A lone tryptophan, set in a loop near the C terminus, marked the site where a nanobody was modelled against the ribonuclease P protein component from the Terrabacteria group. All structures and binding effects described here were computed and, however plausible, were never measured.

Target sequence: MQRHLRLRRQEDFASLRAHGQVWRHRLLILSVLPNGLPHNRYGFVTSKQLGHAVVRNRVRRLLREAVRGADPYLLPGHDMVFVARRTIASQPFAVVDEAVTSSLQRSGLWIEGQTS

Starting nanobody, numbered sequentially rather than by an antibody scheme: QVQLQESGGGLVQAGGSLRLSCAASGITFSDNALAWYRQTPGKQRERIAIINNKNNTSYVDSVKGRFTISRDDAKNTMYLQMNSLIPEDTAVYYCNLILVVFRRQTDFWGRGTQVTVSS

Folding the sequences together gives this model.
Amino acid sequence: MQRHLRLRRQEDFASLRAHGQVWRHRLLILSVLPNGLPHNRYGFVTSKQLGHAVVRNRVRRLLREAVRGADPYLLPGHDMVFVARRTIASQPFAVVDEAVTSSLQRSGLWIEGQTS
Amino acid sequence: QVQLQESGGGLVQAGGSLRLSCAASGITFSDNALAWYRQTPGKQRERIAIINNKNNTSYVDSVKGRFTISRDDAKNTMYLQMNSLIPEDTAVYYCNLILVVFRRQTDFWGRGTQVTVSS
């Protein structure tokens, strides 16, 4: 994932927590807030409830991969945070990808017309 | 063959308003995303507004609150309402249709319409 697409500042995470719209999935929580930039920015939050660092790093990597594949097909100009829930631990990529895809669909961020 | 045609450009005084239209033939707007771009000489073309088929929109900060993108799929037409115009809005404005098939993106472009904002 390109560096400028990463959400890094505590202020930006705090704004999402305070003002973002939220969509809940069994495996993750998606928060979305407009940012005024020509591109989206993404944050991925994993907690100790997921397990040891190896598990948390794997979950973060799978979430980043799913979002990297989706980014070209999303409306730009939004900050997003994906908060991993305990239930996502040990899930294969296909399940994580479906959770990301369906959460983004419910938020209305897909560029429609991607179907054949 | 796909054709996009912009209209509504012209000369306007600062503080004024214009409404741009884009009509298409050879392809329908329904199911597709649409965008407006603008370009000043010597600079890269900039996406300023985008709308998906669910009417969700995104704007760059420089036009947010002043410009409104909309679509009328029954007329196969997209609009850009431009209010509170400033000289910095002077540019060629382009209609863009975004078609995605099997995760391959194809863009269709109009020829552009000039907007000039005088002080």

Each mutant was compared with the parent sequence, the best design up to that point. The first, D31Y, changed a CDR1 residue whose backbone hydrogen-bonded to that of target G113. Predicted affinity was lower, and no reliable binding mode emerged. Although the bond required no particular side chain, a bulky ring may have disturbed the loop that presented it.

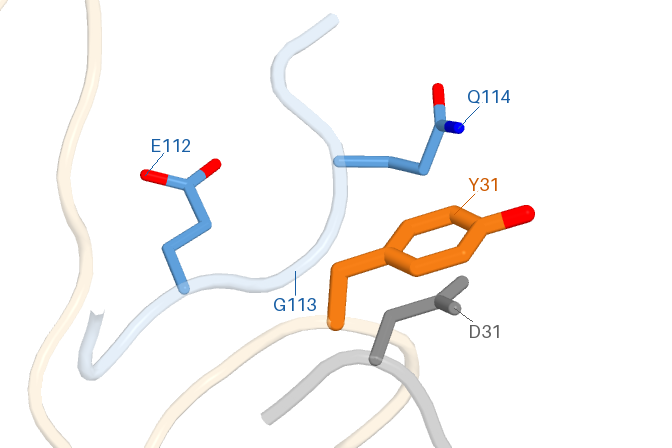
D31Y is shown with the old side chain in gray, the new one in orange, and target E112, G113 and Q114 in blue. Dashes in these pictures mark polar contacts in a single prediction; only those that persist from model to model count as bonds in the text.

L99K changed a CDR3 leucine with no persistent target contact. The mutant was superior by the score and became the parent sequence. The lysine made no lasting contact either, so the interface did not explain the gain.

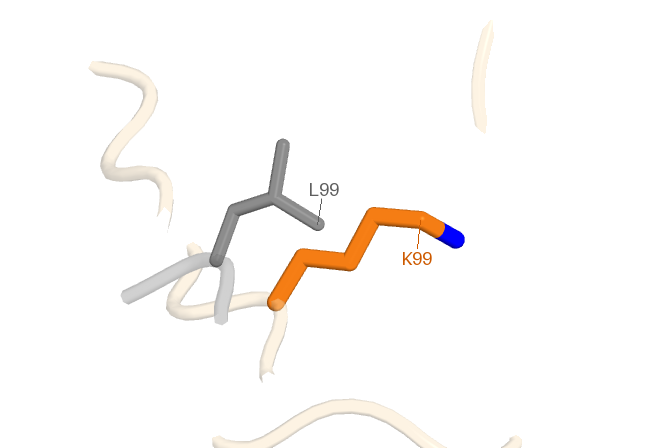
L99K is shown with no target residue near enough to draw.

N56E+R104V replaced a CDR2 asparagine hydrogen-bonded to the backbone of target G108 and a CDR3 arginine that grazed target Y73. The pair was predicted to be very harmful, leaving the complex poorly defined. Glutamate cannot donate a hydrogen bond to a backbone carbonyl, a possible cause, although neither change was tested alone.

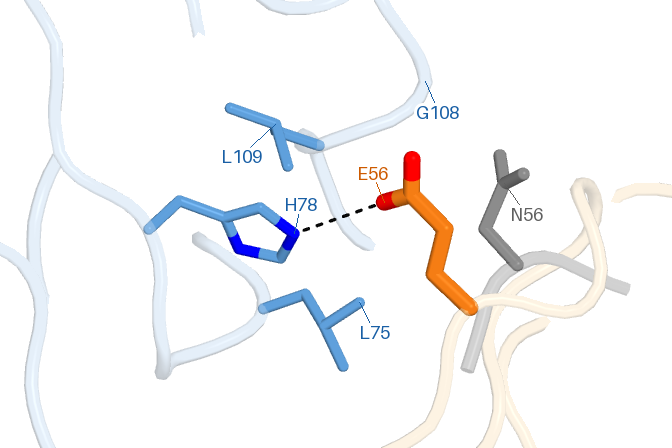
N56E is shown beside target L75, H78, G108 and L109.

In N53F+V100F+Q105R, the old CDR2 asparagine had brushed target I111, E112 and G113, while in CDR3 the valine had rested on target Y73 and the glutamine had grazed target P72. Predicted affinity was higher, and all three changes were kept. F53 lay along target W110 through G113, and F100 contacted target Y73, I111 and E112, with a backbone hydrogen bond to the last. R105 had no stable partner. Elsewhere, binder R47 gained a bond to the backbone of target P38, and binder N52 lost its packing on target L75. The two rings probably helped by covering more of the target's loops.

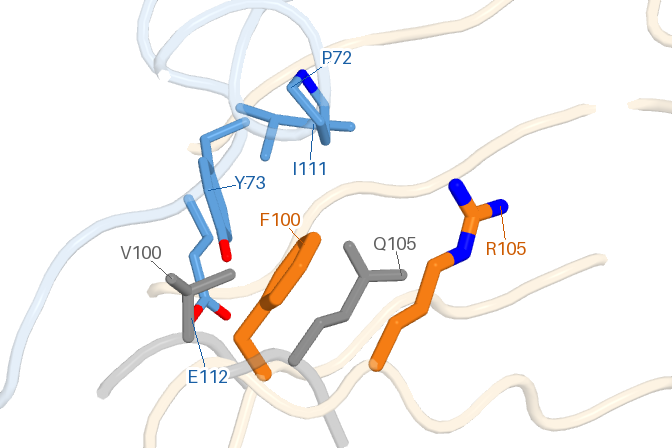
V100F+Q105R is shown with target P72, Y73, I111 and E112.

D31N+A33S altered the CDR1 aspartate bonded to target G113 and an alanine resting against target I111. This combination was predicted to be helpful and was carried forward. S33 hydrogen-bonded to the backbone of target I111, N31 only skimmed target G113 through T115, and binder R103 gained a salt bridge to target E112. Either the added hydroxyl or the removal of a negative charge near that glutamate could have contributed.

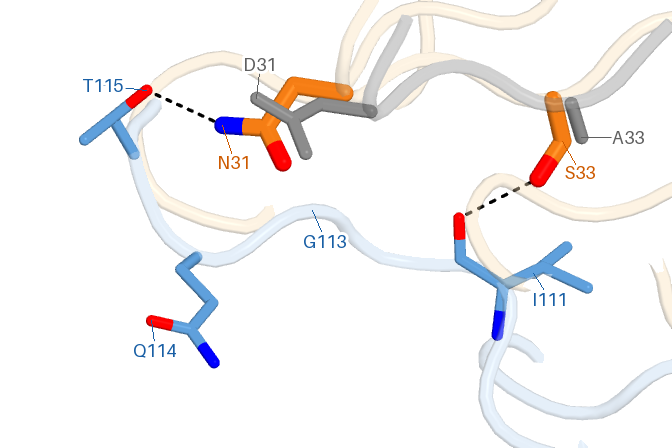
D31N+A33S is shown with target I111, G113, Q114 and T115.

F100V restored valine where phenylalanine lay against target Y73, I111 and E112. Predicted affinity was much lower. Valine reached the same three residues, but binder R103 lost its packing and salt bridge with target E112, suggesting that the ring both filled space and helped position CDR3.

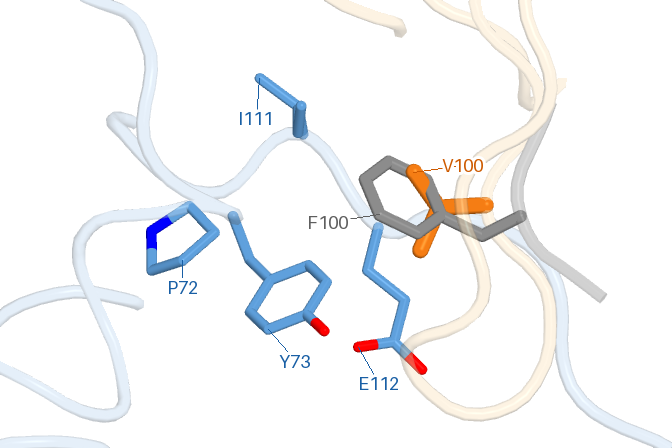
F100V is shown beside target P72, Y73, I111 and E112.

N31G+R103Y replaced an asparagine lightly touching target G113 through T115 and the arginine that engaged target Y73 and E112. By the score this mutant was far inferior, and it could not be placed with confidence. Tyrosine could not have kept the salt bridge, and glycine may also have loosened CDR1.

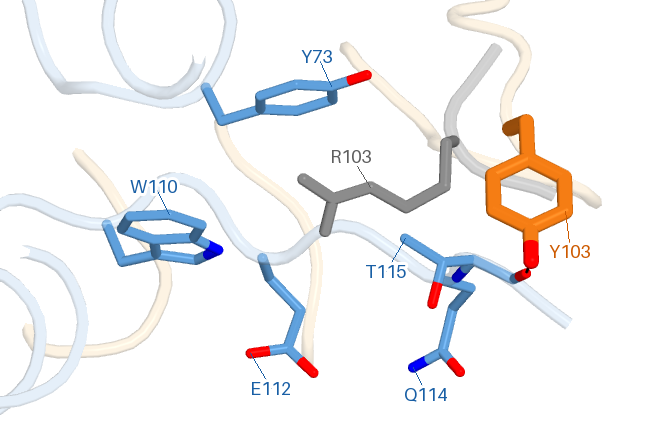
R103Y is shown with target Y73, W110, E112, Q114 and T115.

F53N+F102N removed two rings, the first lying on target I111, E112 and G113, the second lacking a regular partner. The changes were predicted to be strongly harmful. N53 merely grazed target G113 and Q114, and N102 remained unengaged, so lost packing at position 53 was the likelier cause.

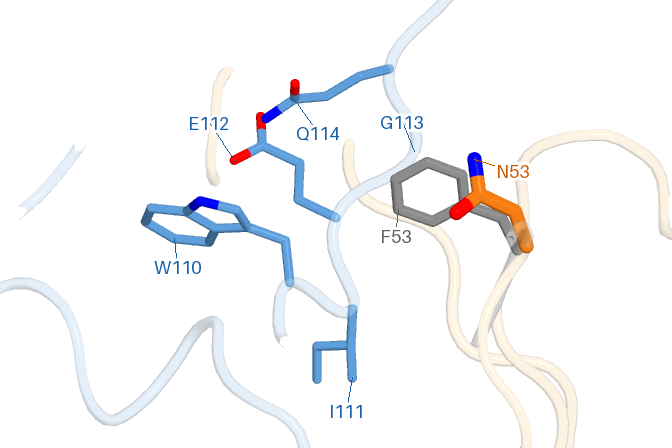
F53N is shown along target W110 through Q114.

S33A+F53N+F100V reverted the serine bonded to target I111 and both phenylalanines flanking target I111 and E112. Predicted affinity fell far below that of the parent sequence. A33 touched target I111, N53 bonded to the backbone of target G113, and V100 met target Y73 and E112, but binder R103 again lost its salt bridge. New hydrogen bonds from binder R103 and R105 to target T101 and P72, respectively, apparently did not compensate.

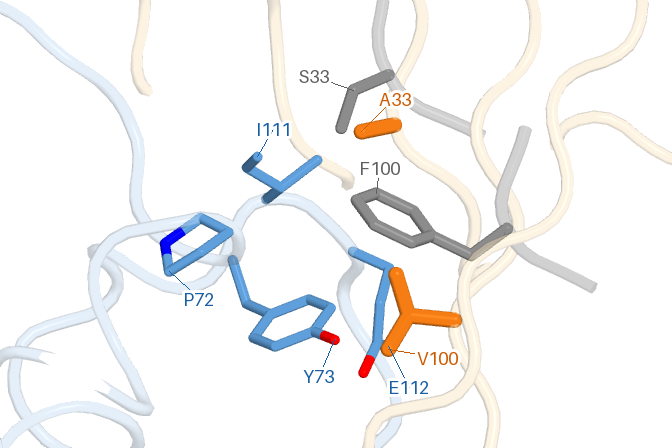
S33A+F100V is shown with target P72, Y73, I111 and E112.

R103N changed only the arginine, which had a backbone hydrogen bond to target Y73, a salt bridge to target E112 and packing against both. The result was far inferior by the score. Asparagine retained just a glancing contact with target Y73, implying that the position needed arginine's reach, charge or both.

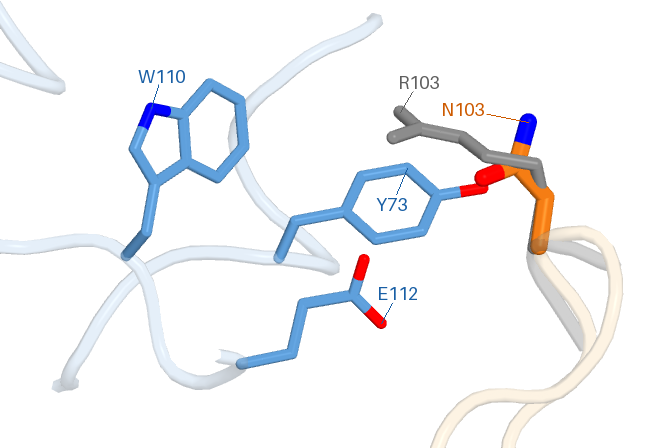
R103N is shown beside target Y73, W110 and E112.

T57L+S58D+F102Y changed a threonine brushing target L75 and H78, a serine that touched target L75 and bonded to the backbone of target P76, and the unengaged CDR3 phenylalanine. Predicted affinity was much lower, with no dependable model of the complex. An aspartate facing a leucine and a backbone carbonyl was a plausible cause, though it was not isolated.

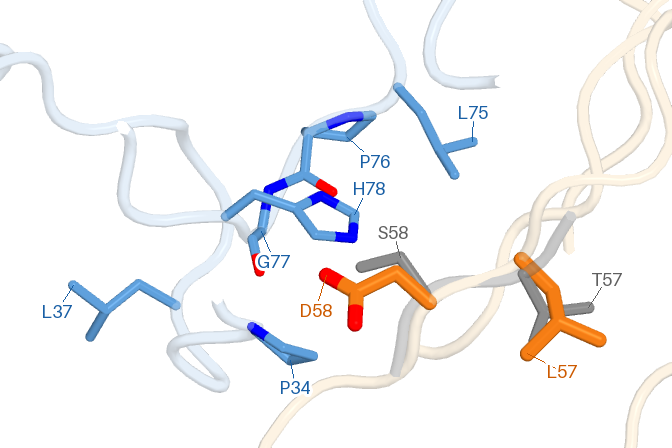
T57L+S58D is overlaid on the parent pose near target P34, L75, P76 and H78.

R105Y replaced a CDR3 arginine in marginal contact with target I111. It was predicted to be very harmful, and the binding mode became uncertain. So slight a contact did not account for the loss.

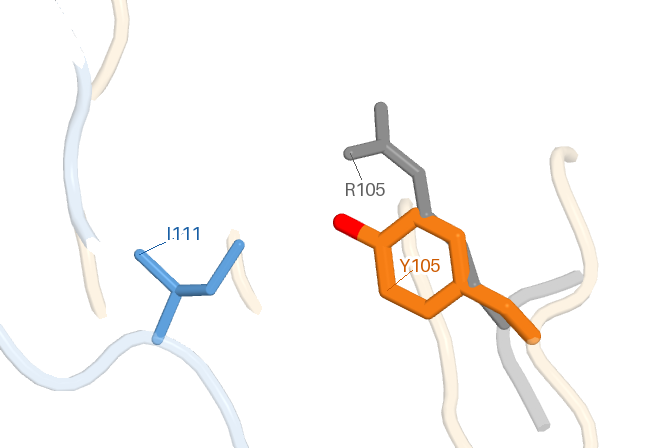
R105Y is overlaid on the parent pose beside target I111.

I50L+F53L put leucine in place of an isoleucine seated on target L75 and P76 and the ring covering target I111 through G113. The mutant proved far inferior by the score and had no reliable placement. Because both changes preserved hydrophobicity, shape probably mattered at one or both positions.

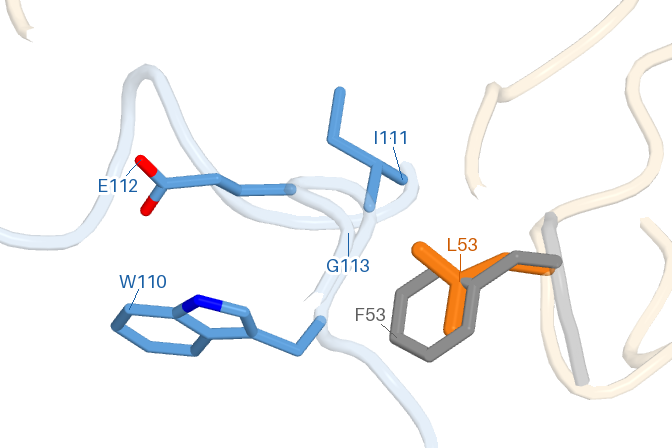
F53L is overlaid on the parent pose along target W110 through G113.

S33Q+N56Q lengthened two side chains that hydrogen-bonded to the target backbone, at I111 and G108 respectively. Much lower affinity was predicted, without a well-defined complex. Glutamine can form similar bonds, but may have been too long for such close approaches.

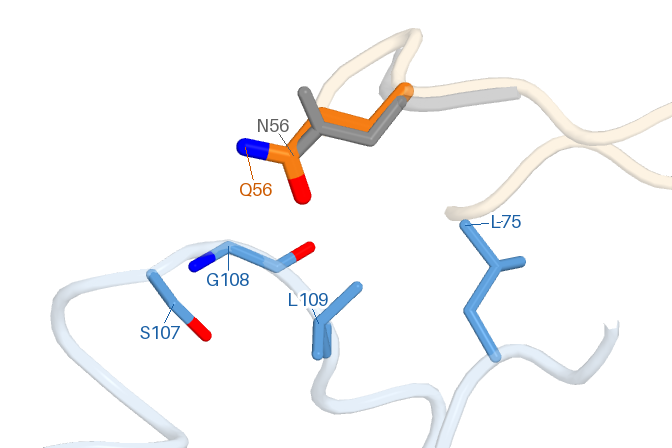
N56Q is overlaid on the parent pose with target L75, S107, G108 and L109.

N52L+T57I+F100H replaced an asparagine bonded to the backbone of target G108 and W110, the threonine grazing target L75 and H78, and the ring on target Y73, I111 and E112. Together they were predicted to be severely harmful, and no trustworthy pose resulted. Leucine's side chain cannot hydrogen-bond and histidine is more polar than phenylalanine, so either could have been responsible.

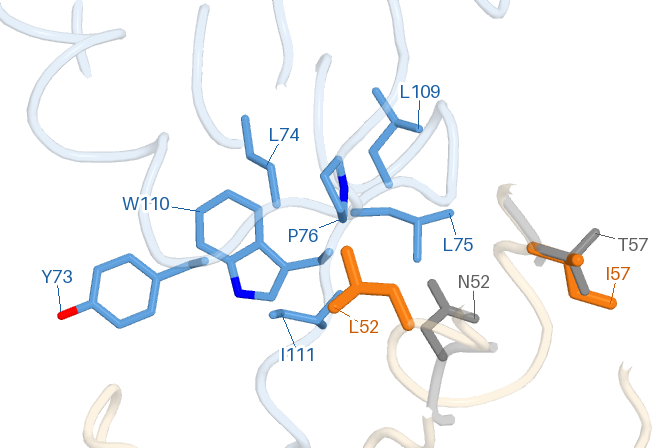
N52L+T57I is overlaid on the parent pose near target L75, P76, L109, W110 and I111.

K54Q+N55S changed two CDR2 residues that had no consistent contact with the target. Predicted affinity was higher, and this mutant became the parent sequence. Q54 just reached target G108, S55 stayed free, and binder F53 regained contact with target W110, which it had lost after D31N+A33S. The benefit may have come indirectly, through a small adjustment of the loop.

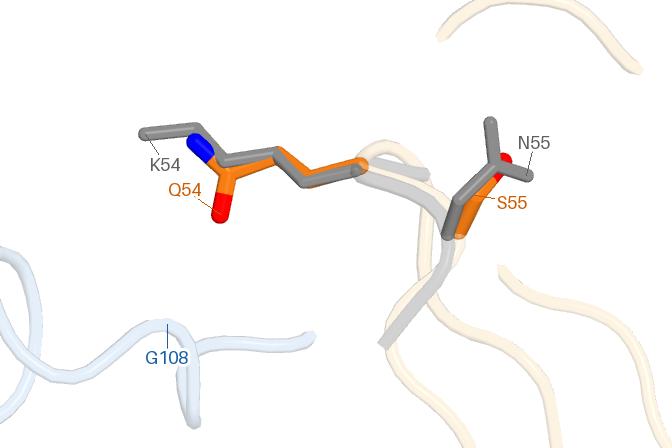
K54Q+N55S is shown beside target G108.

S33P replaced the serine hydrogen-bonded to the backbone of target I111. By the score it was far inferior. Proline lay against target I111 and E112 without that bond, and binder F53, D61 and R103 lost contacts with target W110, G36 and E112, respectively. Such scattered losses suggested that the rigid residue had shifted the wider interface.

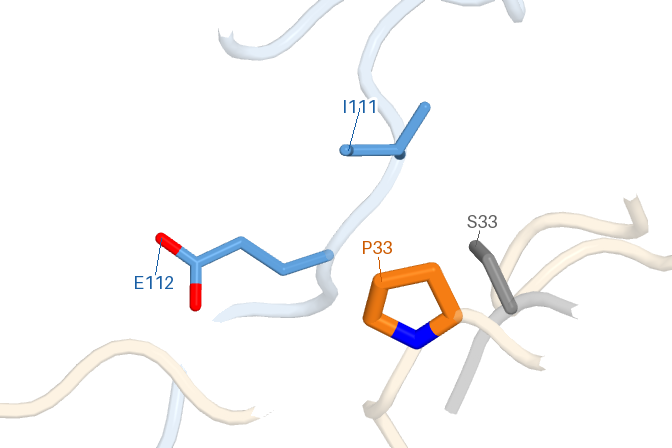
S33P is shown with target I111 and E112.

The best design overall was the K54Q+N55S mutant, which carried D31N+A33S+N53F+K54Q+N55S+L99K+V100F+Q105R relative to the start. It was far superior to the starting nanobody by the score, and its interface was predicted with confidence.

Final sequence: QVQLQESGGGLVQAGGSLRLSCAASGITFSNNSLAWYRQTPGKQRERIAIINFQSNTSYVDSVKGRFTISRDDAKNTMYLQMNSLIPEDTAVYYCNLIKFVFRRRTDFWGRGTQVTVSS

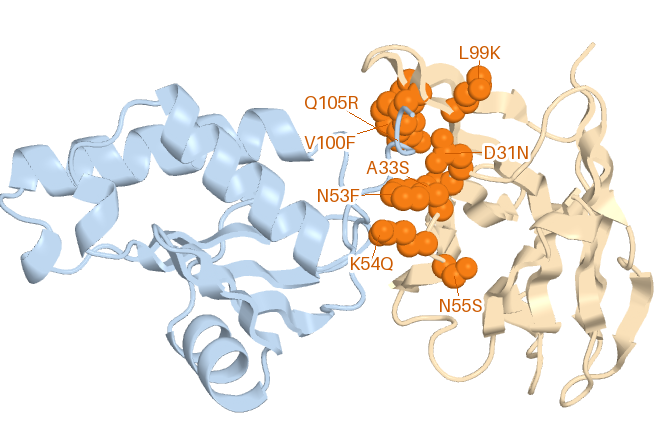
The final complex is shown with the target in pale blue, the binder in pale orange and the side chains that differ from the start as orange spheres.

The predictions favored a binder that combined aromatic packing with short hydrogen-bonding side chains directed at the target backbone. Binder F53 covered target W110 through Q114, F100 spanned target Y73, I111 and E112, and R103 supplied a long, positive partner for target E112. Among the small polar residues, S33 bonded to target I111, N52 to target G108 and W110, N56 to target G108, S58 to target P76 and N31 to target Q114. Binder I50 provided a branched hydrophobic contact with target L75 and P76, while framework R47 and D61 held the backbone of target P38 and G36.

Single changes gave the firmest support for binder S33, F100 and R103, and for K99 and R105 despite their minimal contacts. The predictions disfavored tyrosine at 31 or 105, proline at 33, valine at 100 and loss of arginine at 103. Combined changes also argued, less directly, against removing the ring at 53 or replacing the short backbone-binding residues with longer, acidic or nonpolar ones.